Student: An aspartate on one of the target's helices sits in a cluster of antibody VL residues. What else makes up this site? The target is a helix-turn-helix domain-containing protein from Pseudomonadota: MQSQLLSPKQLADRSGWPVARIRNLIAKQEIRHVRIGGSLFLPENAVDEYLAANMVEPKQKALVLVDSASRV

The starting binder is an antibody Fv: VH: EVQLVESGGGLVQPGGSLRLSCAASGFIFSLYAMNWVRQAPGKGLEWVGQIKNKASGYTTHYAESVKGRFTISRDDSKNSLYLQMNSLKTEDTAVYYCARGLLEKPYGFAYWGQGTTVTVSS VL: DIVMTQTPLSLSVTPGQPASISCKSSQSLLDSDGKTSLNWVLQKPGQSPQRLIYEVSTRISGVPDRFSGSGSGTDFTLKISRVEAEDVGVYYCMQTLKLYTFGQGTKLEIK

Here is the predicted structure of the unmutated complex.
């Protein structure tokens, strides 16, 4: 088994995130999770995966590309 | 599974140098600040220092007892944390732990390694 | 620097009896967000340290409810309502407001 499954409370304890944020992301289906019976579980690295997938980079790189591509 | 594994401990004379390593797995290492904590034989825990994550510019902070002698570094491509210890003193004799911080709230260390032993003795 | 002072430094308790550990900080641990950066760590014999309680009173999942934390400002207490043999170890308070500082530790033994 590559990763332990954690409850939302356990993941909150280990990440420093509010448990409500984790539950909200589950409800939006934006974070990797599984429902087993009436209980919700997440992989131990689910918060890390969410952050990696949703990181917004500074616009500086986009401005450089626009300057290079849009020269008149 | 999150794992932290320290290595590089050993016996060294006063004034000597030693480099400790901590191999991390099971999480995205670059997201987290990393810490060193030590425990002298029969004594309590002492925070040694911290290195912030990439997004925070890898800034470092040190306990006064080690400032100027110890240097913390990291290599995110190798999932590794390092502690370079110079000008070692007998009071630096301890078990050294690698500890992972949290992403957001300052609620201590969620994960600890098993420790590596440093003995500074003539 | 924030100094953390624990009392007592050693505690010998008959099984089933309560235990109480005091922790005092040299300055308030109240953060700007209204939260208090005081934590309790347990090191069982031969083991690495592990968090027990964070934010004064919030138990880590799996910690029995016979453990309770309380306090505010500079004065904090960890209580064990009924000590069991598995509770032996060294208990540390730890401030996390400005970097990190541990108390001296309180060794809990069964008598």
């Amino acid at each position: 088994m590559q990763s332990q499954l954690l409850s939302p409370k356990q993941l909150a304890d280990r990440s420093g995130w509010p448990v409500a944020r984790i539950r909200n992301l589950i409800a939006k289906q934006e974070i990797r999770h599984v429902r087993i019976g009436g209980s919700l579980f997440l992989p131990e690295n689910a918060v890390d995966e969410y952050l990696a997938a949703n990181m917004v980079e500074p616009k500086q790189k986009a401005l450089v590309l626009v300057d290079s591509a849009s020269r008149v | 599974e999150v794992q932290l594994v320290e290595s590089g401990g050993g016996l060294v004379q006063p004034g000597g140098s030693l480099r400790l390593s901590c191999a991390a797995s099971g999480f995205i290492f670059s997201l987290y600040a990393m810490n060193w904590v030590r425990q002298a034989p029969g004594k309590g825990l002492e925070w040694v220092g911290q290195i912030k994550n990439k997004a925070s510019g890898y800034t470092t902070h040190y306990a006064e007892s080690v400032k100027g002698r110890f240097t913390i570094s990291r290599d995110d491509s190798k999932n590794s944390l390092y502690l370079q210890m110079n000008s070692l003193k007998t009071e630096d004799t301890a078990v050294y732990y690698c500890a992972r911080g949290l992403l957001e709230k300052p609620y201590g260390f969620a994960y600890w390694g098993q420790g590596t032993t440093v003995t500074v003795s003539s | 620097d924030i100094v953390m002072t624990q009392t007592p430094l050693s505690l010998s308790v008959t099984p089933g009896q309560p235990a109480s550990i005091s922790c005092k900080s040299s300055q308030s641990l109240l953060d700007s967000d209204g939260k208090t950066s005081l934590n309790w760590v347990l090191q069982k014999p031969g083991q690495s340290p592990q968090r027990l309680i964070y934010e004064v009173s919030t138990r880590i999942s799996g910690v029995p409810d016979r453990f309770s934390g309380s306090g505010s400002g500079t004065d904090f207490t960890l209580k064990i309502s009924r000590v069991e043999a598995e509770d032996v170890g060294v208990y540390y308070c730890m401030q996390t407001l400005k970097l990190y500082t541990f108390g001296q530790g309180t060794k809990l033994e069964i008598k």

Tutor: Every structure and outcome here comes from computational prediction, not laboratory measurement. Numbering runs sequentially along each chain, not by an antibody scheme. Your aspartate is target Asp13. Next to it, the VH CDR-H3 loop follows target Arg14 through Trp17, while CDR-H1 meets target Asp48 and Leu51 on another helix.

Student: Tell me whether proline in place of VH Leu31, with lysine in place of VH Arg100, affects binding.

Tutor: It seems to: predicted binding weakens sharply. VH Leu31 rests against target Asp48 and Leu51, and VH Arg100 hydrogen-bonds to the backbone of target Arg14. Proline restricts a loop and lysine offers fewer bonding geometries, but this mutant cannot be placed reliably, so either could be responsible.

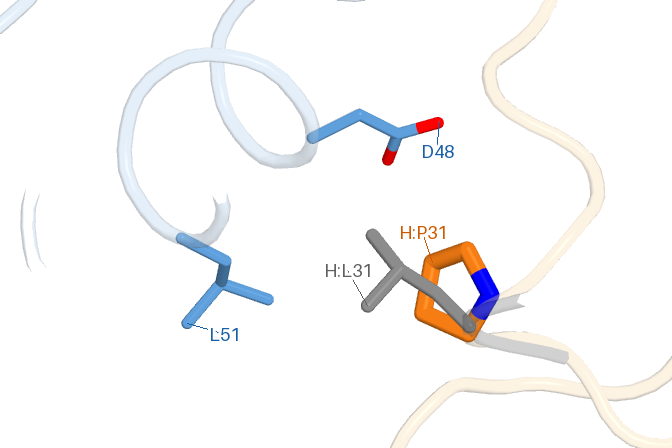
Proline in place of VH Leu31, overlaid on the parent pose near target Asp48 and Leu51, with the old side chain gray, the new orange and target residues blue. In every panel, a dashed line is a polar contact in that particular model; the text follows the consensus of the predictions, so the two can differ.

Student: What is the consequence of isoleucine in place of VH Tyr107?

Tutor: Reduced binding is predicted. The CDR-H3 tyrosine has no lasting contact, and isoleucine only grazes target Asp13. Elsewhere, VH Leu103 gains packing against target Ser15, but VH Val2 loses its backbone hydrogen bond to target Glu44, which may outweigh that gain.

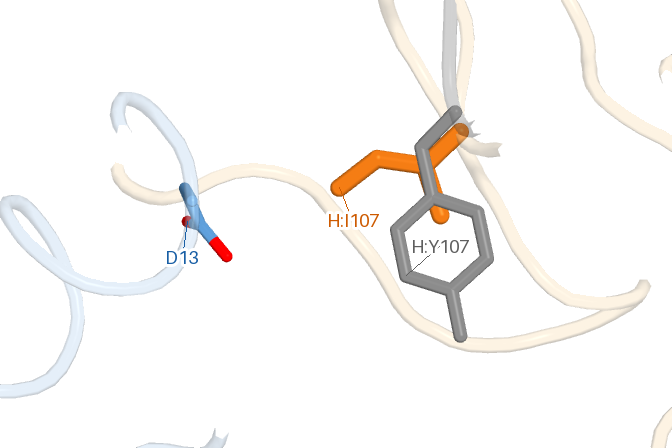
Isoleucine in place of VH Tyr107, with target Asp13.

Student: Would tyrosine in place of VL Ser61 compromise the hold?

Tutor: Yes, the modelled hold loosens. Both residues at this CDR-L2 position touch target Gln10 and bond to target Asp13 through their backbone, but only serine adds a side-chain hydrogen bond to that aspartate. Tyrosine's hydroxyl probably lies too far out, and a new bond from VL Tyr54 to target Lys9 apparently cannot compensate.

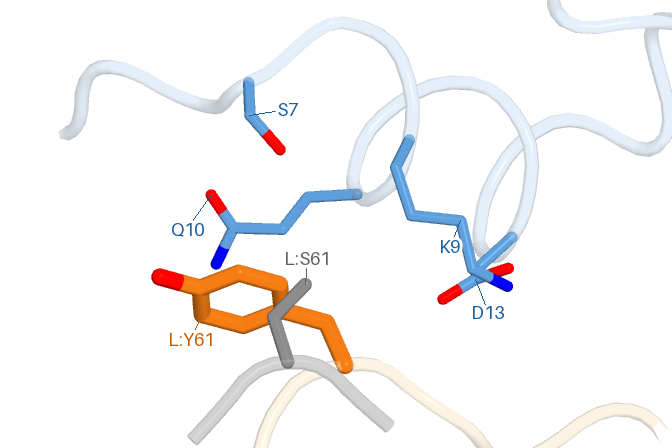
Tyrosine in place of VL Ser61, with target Lys9, Gln10 and Asp13.

Student: Does arginine in place of VH Phe27 affect binding?

Tutor: It appears to: computed binding is much weaker. This CDR-H1 phenylalanine only brushes target Asp48, and the mutant has no dependable pose, so contacts explain little. The ring may support the loop's shape.

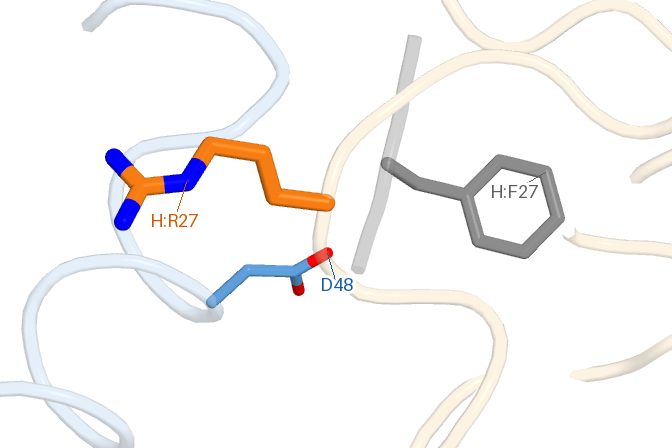
Arginine in place of VH Phe27, overlaid on the parent pose near target Asp48.

Student: Summarise the effect of arginine in place of VH Leu31.

Tutor: Greatly reduced binding is expected. Leucine's packing against target Asp48 and Leu51 gives way to an uncertain arrangement. Although a positive charge might seem suited to the aspartate, this patch may prefer a nonpolar surface against target Leu51.

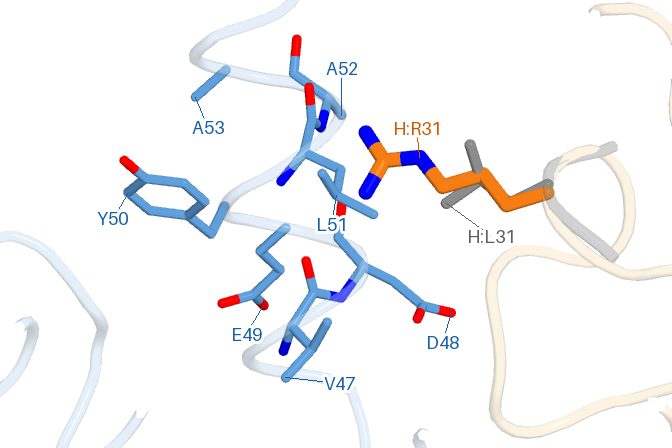
Arginine in place of VH Leu31, overlaid on the parent pose near target Asp48, Leu51 and Ala52.

Student: Would phenylalanine in place of VH Glu104, with glutamine in place of VH Lys105, loosen the hold?

Tutor: Yes, severely, in the prediction. In CDR-H3, Glu104 lies against target Trp17 and forms a salt bridge with target Arg21, while VH Lys105 skims target Gly16. Removing the charge pair is a plausible cause, but the replacements come together and yield no trustworthy pose.

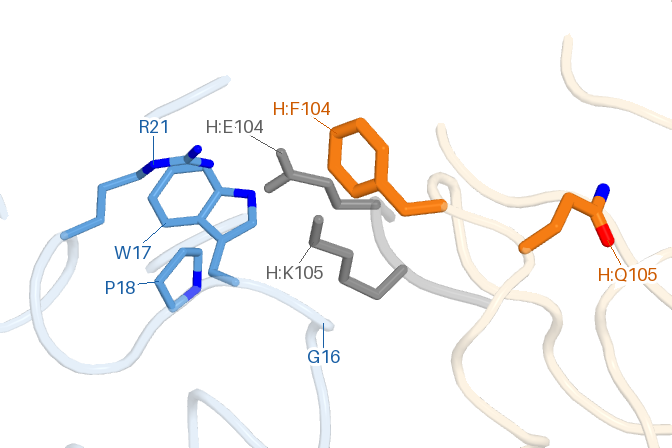
Phenylalanine in place of VH Glu104 and glutamine in place of VH Lys105, overlaid on the parent pose near target Gly16, Trp17 and Arg21.

Student: Tell me whether isoleucine in place of VH Leu103, with glutamine in place of VH Tyr111, changes binding.

Tutor: It seems to: predicted binding falls steeply, leaving no clear pose. VH Leu103 makes a backbone-to-backbone hydrogen bond with target Ser15 and touches target Leu51. VH Tyr111 leans on target Arg14 and hydrogen-bonds to it and to target Glu44. Branching near the backbone or losing the ring could each unsettle CDR-H3. The starting design remains the parent sequence.

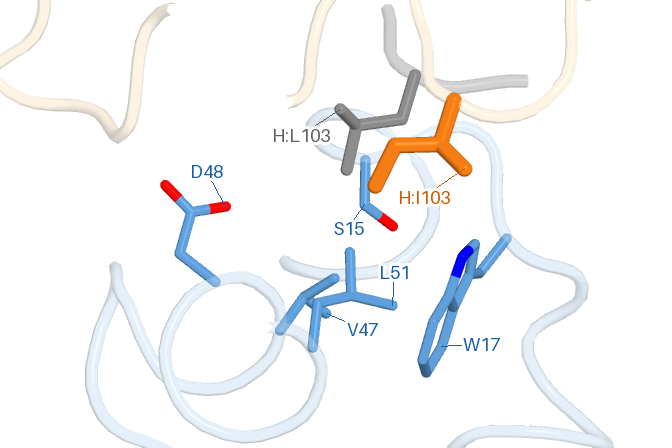
Isoleucine in place of VH Leu103, with target Ser15, Trp17 and Leu51.

Student: What follows from tyrosine in place of VH Leu31, with glutamate in place of VH Lys52?

Tutor: Enhanced binding is predicted, and both enter the parent sequence. Tyrosine keeps leucine's packing against target Asp48 and Leu51, reaches target Met55 and hydrogen-bonds to the backbone of target Ala52. A hydroxyl-tipped ring seems suited to this largely nonpolar patch. VH position 52, in CDR-H2, has no persistent contact before or after, though it may share the credit.

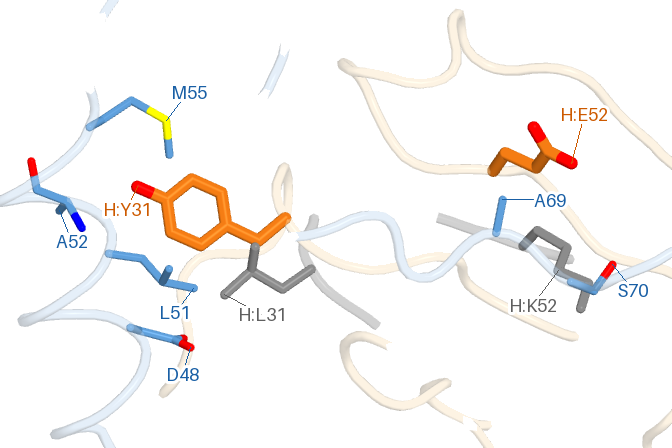
Tyrosine in place of VH Leu31 and glutamate in place of VH Lys52, with target Asp48, Leu51, Ala52 and Met55.

Student: On this parent sequence, would isoleucine in place of VH Tyr107 compromise the hold?

Tutor: Unlikely; the modelled hold tightens, and the replacement is kept. Isoleucine now packs against target Asp13, where tyrosine has no stable contact. VH Glu104 also reaches target Pro18, and VH Lys105 settles against target Gly16 with a backbone-to-backbone hydrogen bond. Since the same replacement hurts the starting design, its value apparently depends on the surrounding sequence.

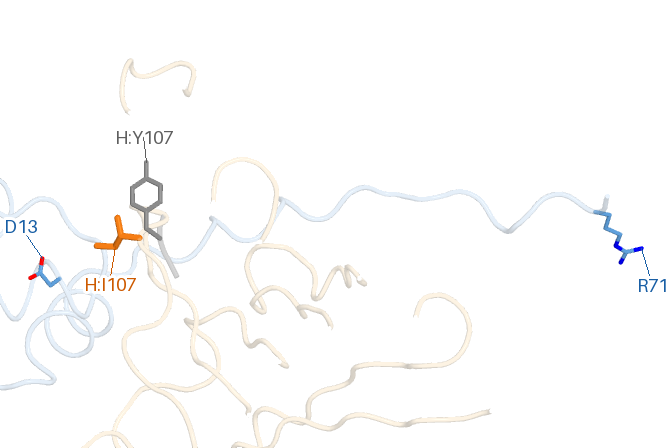
Isoleucine in place of VH Tyr107, with target Asp13 and Arg71.

Student: Does serine in place of VH Ile107 affect binding?

Tutor: It appears to: computed binding weakens. Serine loses the contact with target Asp13, and the binder shifts. VH Lys105 releases target Gly16, VH Glu104 trades target Pro18 for Trp17, and VL Tyr54 comes to rest on target Asp13. Serine may be too small to brace the loop.

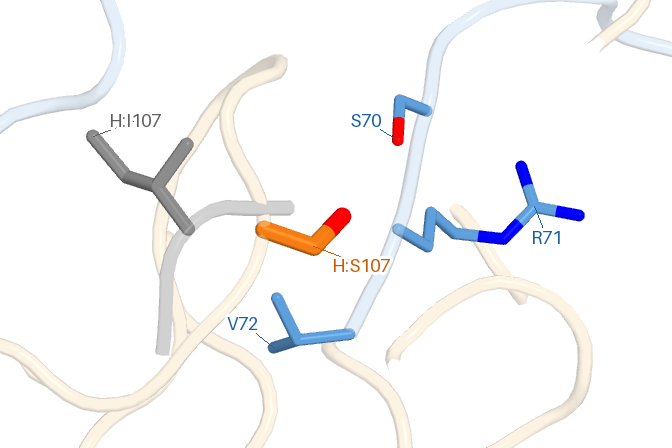
Serine in place of VH Ile107, with the parent overlaid on the mutant's pose near target Ser70, Arg71 and Val72.

Student: Summarise the effect of glycine in place of VH Glu104.

Tutor: Much reduced binding is predicted. The salt bridge to target Arg21 and the packing against target Pro18 disappear, the binder moves, and VH Lys105 stops packing against target Gly16. This lone replacement suggests that the glutamate matters, although glycine's flexibility could add to the damage.

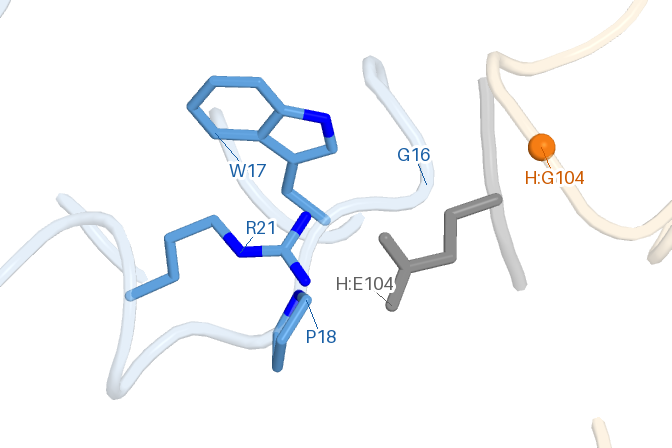
Glycine in place of VH Glu104, with target Gly16, Pro18 and Arg21.

Student: Would tyrosine in place of VH Phe27, with histidine in place of VL Ile60, compromise the hold?

Tutor: Yes, a looser hold is expected. VH position 27 still just brushes target Asp48, and VL position 60 still lies against target Asp13. Farther off, VH Lys105 loses target Gly16, VH Glu104 moves from target Pro18 to Trp17, and VL Tyr54 gains packing against target Asp13. That rearrangement may be the cost, but neither replacement can be singled out.

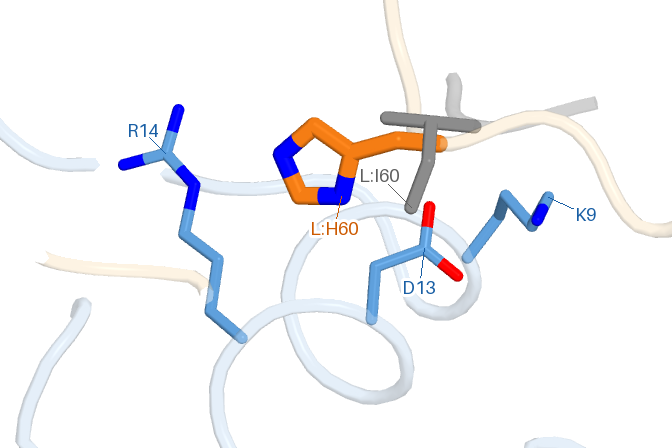
Histidine in place of VL Ile60, with target Lys9, Asp13 and Arg14.

Student: Tell me whether phenylalanine in place of VH Leu103, with serine in place of VL Ile60, affects binding.

Tutor: It seems to: predicted binding is far weaker, with no credible placement. In the parent sequence, VH Leu103 bonds to the backbone of target Ser15 and nestles against target Trp17, while VL Ile60 covers target Asp13. Phenylalanine might crowd the former site, serine might underfill the latter, or both.

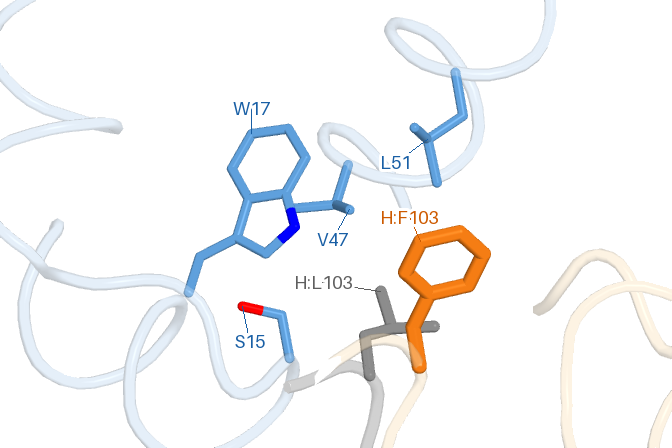
Phenylalanine in place of VH Leu103, with target Ser15, Trp17, Val47 and Leu51.

Student: What is the consequence of arginine in place of VH Lys105?

Tutor: Enhanced binding is computed, and this mutant becomes the parent sequence. Arginine preserves lysine's packing and backbone bond with target Gly16, and adds side-chain hydrogen bonds to the backbones of target Ala12, Gly16 and Trp17. The charge is unchanged, so the gain probably reflects the broad guanidinium group reaching several carbonyls where the helix ends.

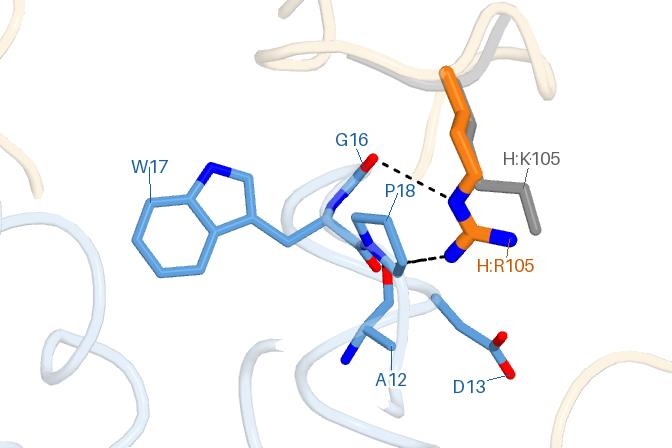
Arginine in place of VH Lys105, with target Ala12, Gly16 and Trp17.

Student: Would histidine in place of VH Ile28 compromise the hold?

Tutor: Yes, the predicted hold is far weaker, so isoleucine stays. Histidine retains this CDR-H1 position's backbone bond and packing with target Asp48, even adding a side-chain bond to it and a contact with target Ala52. These contacts do not explain the loss.

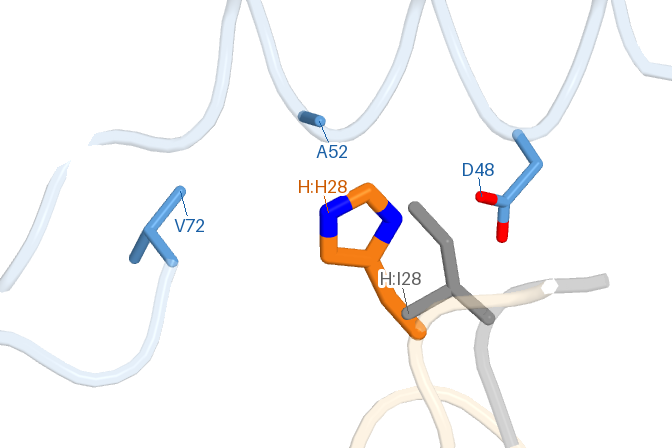
Histidine in place of VH Ile28, with target Asp48 and Ala52.

Student: Which design comes out best overall?

Tutor: The one carrying VH Tyr31, Glu52, Arg105 and Ile107, with VL unchanged. It has a confidently modelled interface and is predicted to bind far better than the start: VH: EVQLVESGGGLVQPGGSLRLSCAASGFIFSYYAMNWVRQAPGKGLEWVGQIENKASGYTTHYAESVKGRFTISRDDSKNSLYLQMNSLKTEDTAVYYCARGLLERPIGFAYWGQGTTVTVSS VL: DIVMTQTPLSLSVTPGQPASISCKSSQSLLDSDGKTSLNWVLQKPGQSPQRLIYEVSTRISGVPDRFSGSGSGTDFTLKISRVEAEDVGVYYCMQTLKLYTFGQGTKLEIK

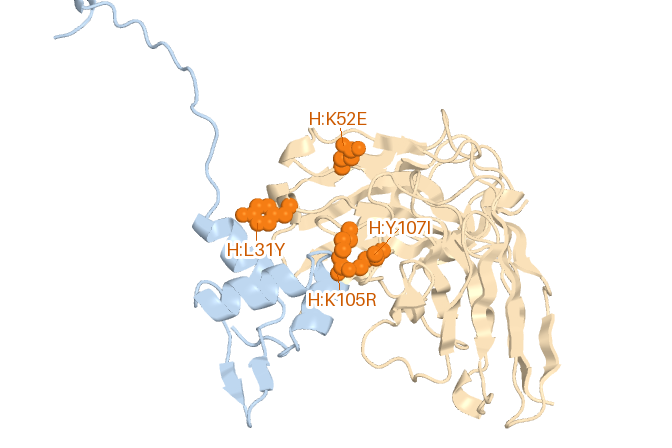
The whole final complex, with the target pale blue, the binder pale orange and side chains that differ from the start as orange spheres.

Student: What does this target want from a binder?

Tutor: The predictions favor surrounding target Asp13 with hydrogen bonds from VL Arg51, Tyr54 and Ser61, and with aliphatic packing from VL Ile60 and, given VH Tyr31 and Glu52, from VH Ile107. In CDR-H3, they favor VH Arg100, Leu103 and Arg105 bonding to the target's backbone, acidic VH Glu104 facing target Arg21, and aromatic VH Tyr111 against target Arg14 and Glu44. In CDR-H1, they favor VH Ile28 and Tyr32 at target Asp48, with VH Tyr31 reaching target Leu51 and Met55.

They disfavor arginine at VH 27 or 31, histidine at VH 28, serine at VH 107, tyrosine at VL 61 and removal of the VH 104 glutamate. Replacing VH Arg100, Leu103, Tyr111 or VL Ile60 also looks risky, though that evidence comes only from paired replacements.